The target is a NIPSNAP family protein from Streptomyces.

Target sequence: MITCVVEYVIDSAKIETFERFGRRWMELVGRHGGTHHGYFLPGEGASDKALALFSFPSLAVYEEYRALFGKDPEFIEADRIRDESGCVLRYERTFMRPLLPDAS

Starting binder sequence: QPYTEEDLREVLAEAYRRLRRRRRRSGLSLSSPPLSEDEVHAVRLVALDFNENNPGRRIDPDLVVRAFDRNRRRFQ

Structure prediction before any mutation:
Amino acid sequence: MITCVVEYVIDSAKIETFERFGRRWMELVGRHGGTHHGYFLPGEGASDKALALFSFPSLAVYEEYRALFGKDPEFIEADRIRDESGCVLRYERTFMRPLLPDAS
Amino acid sequence: QPYTEEDLREVLAEAYRRLRRRRRRSGLSLSSPPLSEDEVHAVRLVALDFNENNPGRRIDPDLVVRAFDRNRRRFQ
Repeated sequence: MITCVVEYVIDSAKIETFERFGRRWMELVGRHGGTHHGYFLPGEGASDKALALFSFPSLAVYEEYRALFGKDPEFIEADRIRDESGCVLRYERTFMRPLLPDAS
Repeated sequence: QPYTEEDLREVLAEAYRRLRRRRRRSGLSLSSPPLSEDEVHAVRLVALDFNENNPGRRIDPDLVVRAFDRNRRRFQ
């Protein structure tokens, strides 16, 4: 299992649009073999930082999901939320090995 | 728009750094054993990241894997 960690710098004036973007991407990840662990939005402190975490069983499954970017209508529509609004100023994607607590 | 030789060298260099780090965790050399399926996709990911950041100079991920695999034996 591999976890994709996305660190965002967002335009804080467009937080509602960023939330709509995040909700759409959580659905897309779930439908395409991934597990989304949530978006984490500004609370206290910095007003422009957000984090998203999602996992795939392997990089092979991740690559199948990523191949839909720019091709699948739902992915294209989700990208337009971000691109047309400018709610994401920049982002960095890192792949990490998860160390998770035991399920109860 | 074609990628340059420098672009390919940079992508391969990053792929070697990532594979060396992965294999160090398991005590494996760069030359042996052959690339696993997961390692092939890790190498492909370097090309996919490059293409996202350089939309006019796309590199074929399959080409990167072939070039990487051909030359990895020489980094022992």

All structures and changes in binding described here come from computation, not from experiment.

## Design 1

What happens when the binder's His41 changes to Glu and Glu52 to Arg?

Predicted binding is greatly reduced, and no reliable pose emerges. His41 lay against the target's Leu59 and Ala60 and hydrogen-bonded to Glu63. Glu52 formed salt bridges with target Arg66 and Arg93 and a hydrogen bond with Tyr91. Both replacements probably meet like charges.

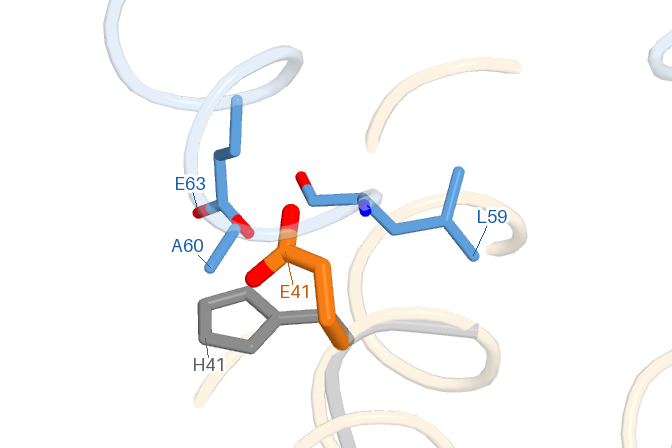
His41 to Glu, overlaid on the earlier pose, with the old side chain gray, the new one orange and target Leu59, Ala60 and Glu63 blue. Throughout, dashed lines are the polar contacts of just the one model drawn; the text goes by what most predictions agree on, which may be fewer bonds.

## Design 2

How does the starting binder respond to Arg44 to Leu, Leu45 to Lys, Leu48 to Ile and Glu52 to Ala?

It is predicted to bind far more weakly, and its placement becomes uncertain. Leu44 and Ala52 cannot keep the salt bridges to target Glu63, Arg66 and Arg93, while Lys45 puts a charge where leucine touched target Phe95. Any of these could contribute.

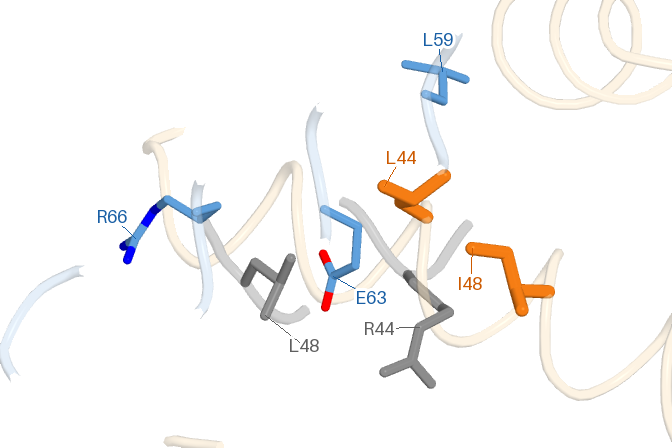
Arg44 to Leu and Leu48 to Ile, with target Leu59, Glu63 and Arg66.

## Design 3

What do Val40 to Ala, Ala42 to Tyr and Glu52 to Asp do to the starting binder?

They bring a large predicted loss, with no dependable pose. Val40 had no steady target contact, and Ala42 only grazed target Leu59. Tyrosine may crowd that spot, or the shorter aspartate may fall short of Glu52's partners.

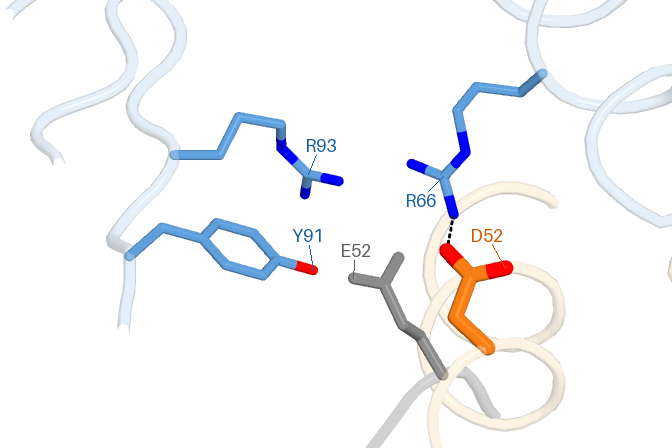
Glu52 to Asp, with target Arg66, Tyr91 and Arg93.

## Design 4

How does the starting binder fare with Ala42 to Phe and Ala67 to Ser?

Predicted binding is reduced, and the binder cannot be placed reliably. Again, an aromatic ring may be too bulky beside target Leu59. The binder's Ala67 made no lasting contact, though serine could unsettle its third helix.

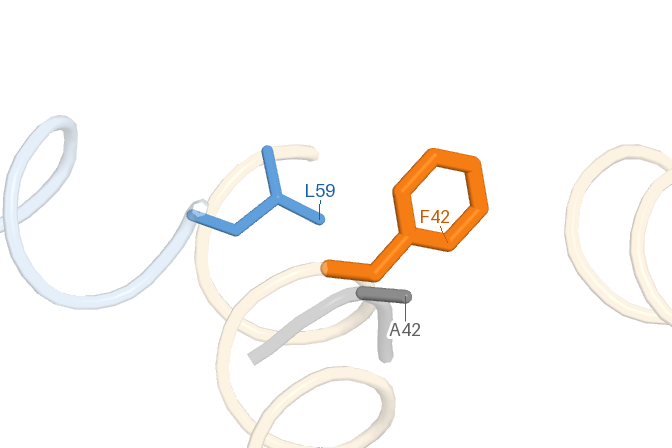
Ala42 to Phe, with target Leu59.

## Design 5

What follows from Arg25 to Asn, Asp38 to Glu, Leu48 to Glu and Glu52 to Gln in the starting binder?

The set is predicted to diminish binding sharply, leaving the pose unresolved. Leu48 rested on target Glu63 and Arg66, so glutamate there may be repelled by Glu63. Neutral Gln52 also gives up the salt bridges to the target's arginines.

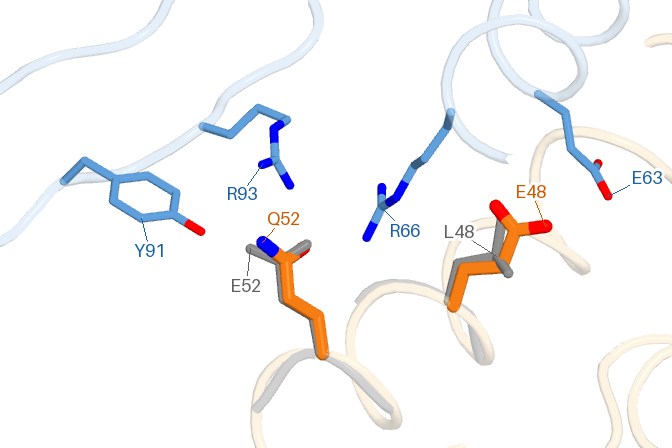
Glu52 to Gln and Leu48 to Glu, overlaid on the earlier pose, with target Glu63, Arg66, Tyr91 and Arg93.

## Design 6

What if the starting binder takes Arg25 to Glu, Leu48 to Asp and Asp49 to Phe?

The predicted loss is large, and no convincing pose remains. Arg25 sat near target Arg97, so reversing its charge looks helpful. Any benefit is probably outweighed by losing Leu48's packing and Asp49's salt bridges to target Arg66 and Arg93.

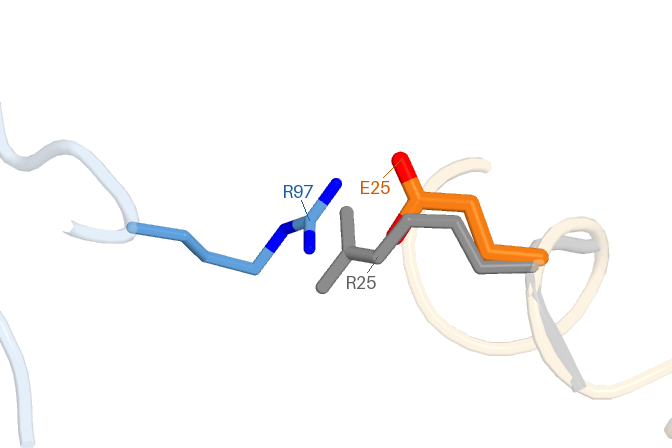
Arg25 to Glu, overlaid on the earlier pose, with target Arg97.

## Design 7

How do Leu19 to Val, Val43 to Ile, Leu45 to Ile and Glu52 to Tyr affect the starting binder?

It is predicted to bind more tightly, and all four mutations carry forward. Tyr52 trades glutamate's contacts for packing against target Arg66, Phe69 and Asp79, plus hydrogen bonds to Asp79 and Arg82. A broad ring with a polar tip plausibly suits this mixed surface. Residue 45 moves from target Phe95 to Leu59, Tyr62 and Glu63, while residues 19 and 43 make no steady contact.

Elsewhere, binder Leu48 gains target Ala67 but loses a backbone hydrogen bond to Arg66, and binder Arg18 and Arg58 approach the like charges of target Arg93 and Lys71, respectively. No mutation can be credited alone.

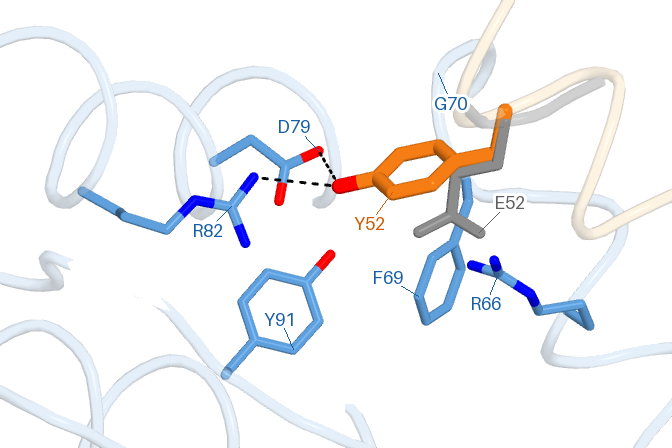
Glu52 to Tyr, with the old binder overlaid on the new pose beside target Arg66, Phe69, Asp79 and Arg82.

## Design 8

What do His41 to Arg, Leu48 to Arg, Asp49 to Tyr and Tyr52 to Arg do to the best design so far?

Predicted binding is much reduced, with no trustworthy pose. Binder residues 48, 49 and 52 all touched target Arg66. Adding two positive charges there while removing a negative one probably turns attraction into repulsion.

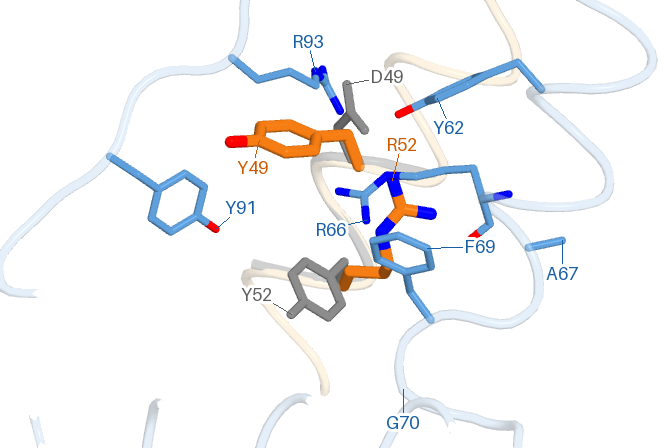
Tyr52 to Arg and Asp49 to Tyr, overlaid on the earlier pose, with target Arg66, Phe69, Tyr91 and Arg93.

## Design 9

What comes of Ser31 to Ala, Ala42 to Leu and Val46 to Ala in design 7?

The result is a predicted gain, making this the best design so far. Leu42 packs against target Leu59, which alanine hardly reached, and may fit where the aromatic rings did not. Binder Asp38 also settles against Leu59 as Ile45 leaves it, and Tyr52 adds target Gly70. Residues 31 and 46 lack steady contacts but could help indirectly.

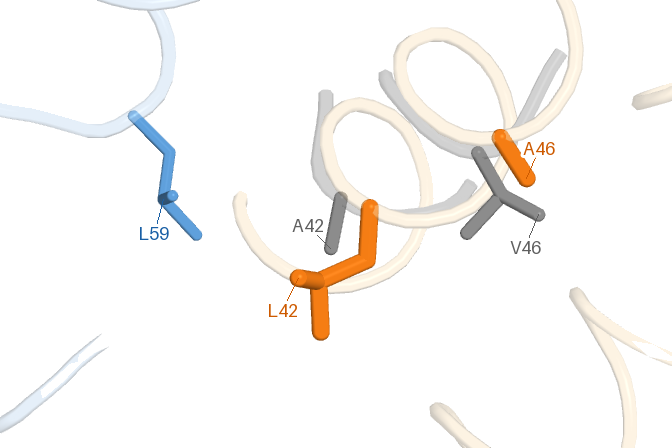
Ala42 to Leu and Val46 to Ala, with target Leu59.

## Design 10

How does design 9 respond to Arg9 to Leu, Asp38 to Glu, Ile43 to Val and Tyr52 to Glu?

It is predicted to bind much more weakly. Glu52 recovers its bonds to target Arg66, Arg93 and Tyr91, but tyrosine's contacts with Phe69, Gly70, Asp79 and Arg82 disappear. Residue 38 still touches target Leu59, and residues 9 and 43 stay out of contact, so losing the ring is the likeliest cause.

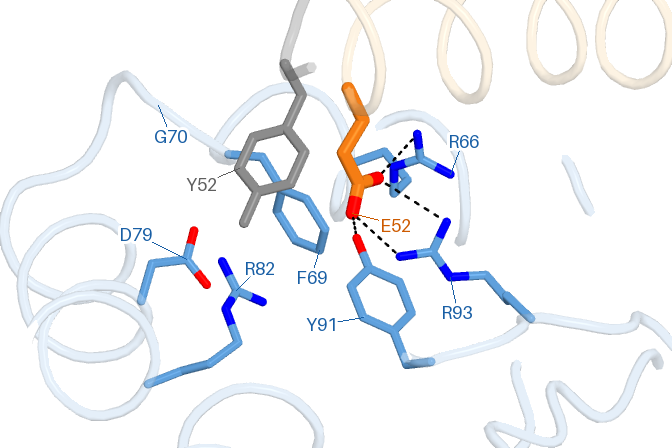
Tyr52 to Glu, with target Arg66, Phe69, Asp79, Arg82, Tyr91 and Arg93.

## Design 11

What if design 9 takes Asp38 to Thr, Asp49 to Asn and Tyr52 to Met?

A large predicted loss follows, and the pose is uncertain. Asn49 lacks the charge that paired with target Arg66 and Arg93. Methionine offers neither a ring nor a hydroxyl for target Asp79 and Arg82. Both differences may matter.

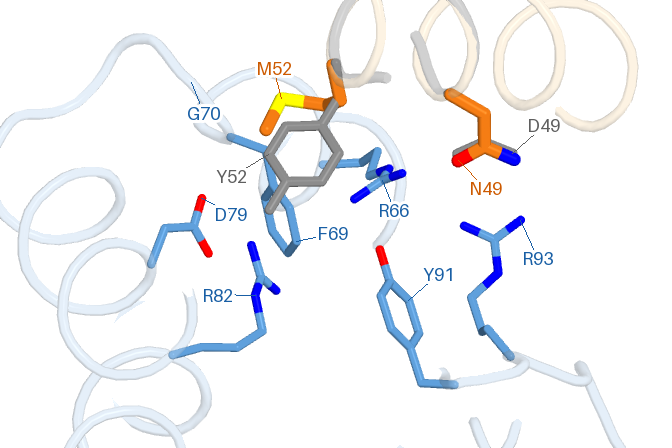
Tyr52 to Met and Asp49 to Asn, overlaid on the earlier pose, with target Arg66, Asp79, Arg82 and Arg93.

## Design 12

How do Arg44 to Phe, Ile45 to Glu and Leu48 to Phe affect design 9?

They are predicted to diminish binding greatly, leaving no clear pose. Phe44 cannot form arginine's salt bridge with target Glu63, and Glu45 puts an acid where isoleucine touched Tyr62 and Glu63. That target glutamate probably exchanges a partner for a repelling neighbor.

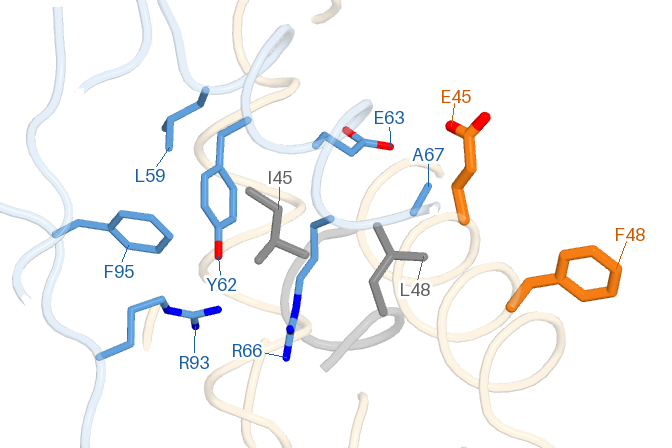
Leu48 to Phe and Ile45 to Glu, overlaid on the earlier pose, with target Tyr62, Glu63, Arg66 and Ala67.

## Design 13

What happens to design 9 with Arg18 to Tyr, Arg44 to His and Leu48 to Tyr?

Predicted binding is reduced. His44 holds target Glu63 with a hydrogen bond instead of a salt bridge, and Tyr48 keeps target Arg66 and Ala67 but loses Glu63. These losses may outweigh removing Arg18's charge from beside target Arg93.

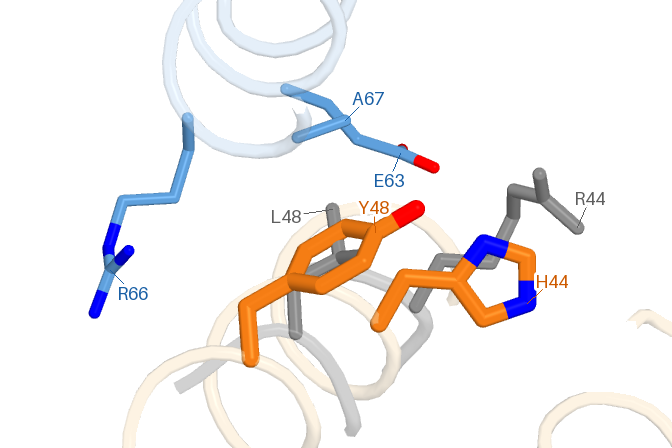
Leu48 to Tyr and Arg44 to His, with target Glu63, Arg66 and Ala67.

## Design 14

How does design 9 fare with Asp38 to Asn and Leu48 to Lys?

It is predicted to bind far more weakly. Asn38 still touches target Leu59. Lys48 gains a salt bridge to target Glu63 and a backbone hydrogen bond to Arg66 but loses Ala67, while binder Tyr52 slips off target Arg66 and Gly70. The new bonds apparently cannot repay the disturbed packing.

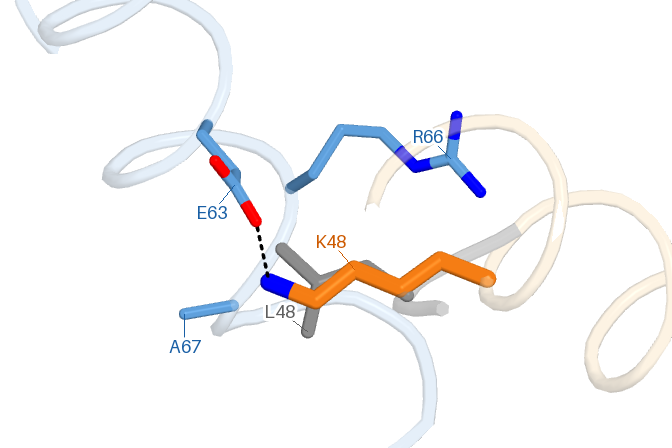
Leu48 to Lys, with target Glu63, Arg66 and Ala67.

## Design 15

What do Ala13 to Arg and Arg18 to Tyr do to design 9?

They produce a predicted loss. Neither new side chain steadily touches the target. Binder Leu48 loses target Glu63, yet the like charge near target Arg93 is gone, binder Ile45 reaches target Phe95 and binder Arg74 pairs with target Glu92. The contacts do not clearly explain this result.

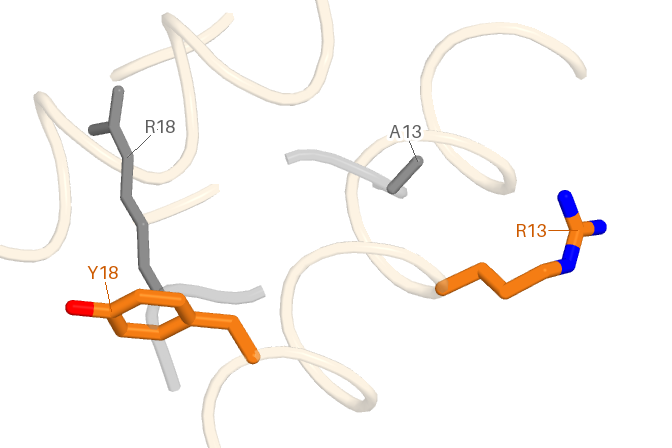
Arg18 to Tyr and Ala13 to Arg, with the old binder overlaid on the new pose and no target residue near enough to draw.

## Design 16

What follows from Pro33 to Gly and Arg58 to Glu in design 9?

The pair is predicted to boost binding, and both are kept. Arg58, in a binder loop, had no steady contact in design 9, whereas Glu58 forms a salt bridge with target Lys71. This pairing is the likely reason, although Gly33, itself out of contact, may alter loop flexibility.

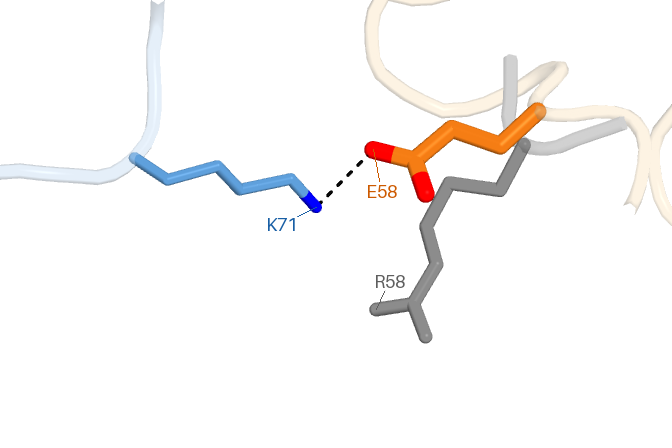
Arg58 to Glu, with target Lys71.

## What this target wants

Design 16 is the best overall, predicted to bind far more tightly than the starting binder.

Final sequence: QPYTEEDLREVLAEAYRRVRRRRRRSGLSLASGPLSEDEVHLIRIAALDFNYNNPGREIDPDLVVRAFDRNRRRFQ

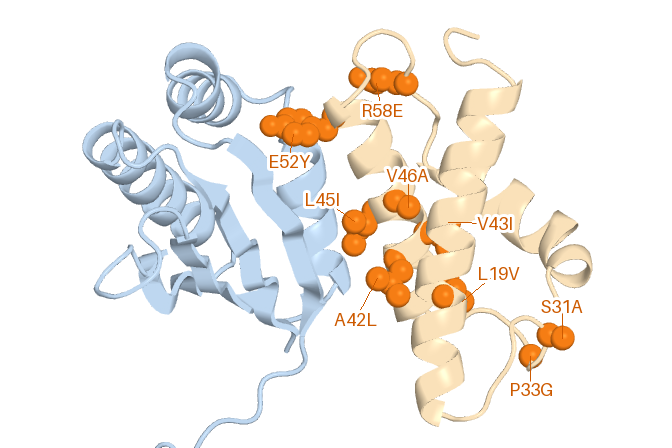
The final complex, with the target pale blue, the binder pale orange and side chains that differ from the start as orange spheres.

The predictions favor an interface carried by the binder's second helix. Tyr52 supplies a ring for target Arg66, Phe69 and Gly70 and hydrogen bonds for Asp79 and Arg82. Medium aliphatic side chains suit position 42 against target Leu59, 45 against Tyr62 and Glu63, and 48 against Glu63, Arg66 and Ala67. Binder Asp38 and His41 also cover target Leu59, with His41 hydrogen-bonding to Glu63. The favored charges are complementary: Arg44 for target Glu63, Asp49 for target Arg66 and Arg93, and Glu58 for target Lys71.

The predictions disfavor charges at binder positions 45 and 48, aromatic rings at 42 and 48, neutralizing 44 or 49, and replacing Tyr52. Because every design combines mutations, each of these preferences remains an inference.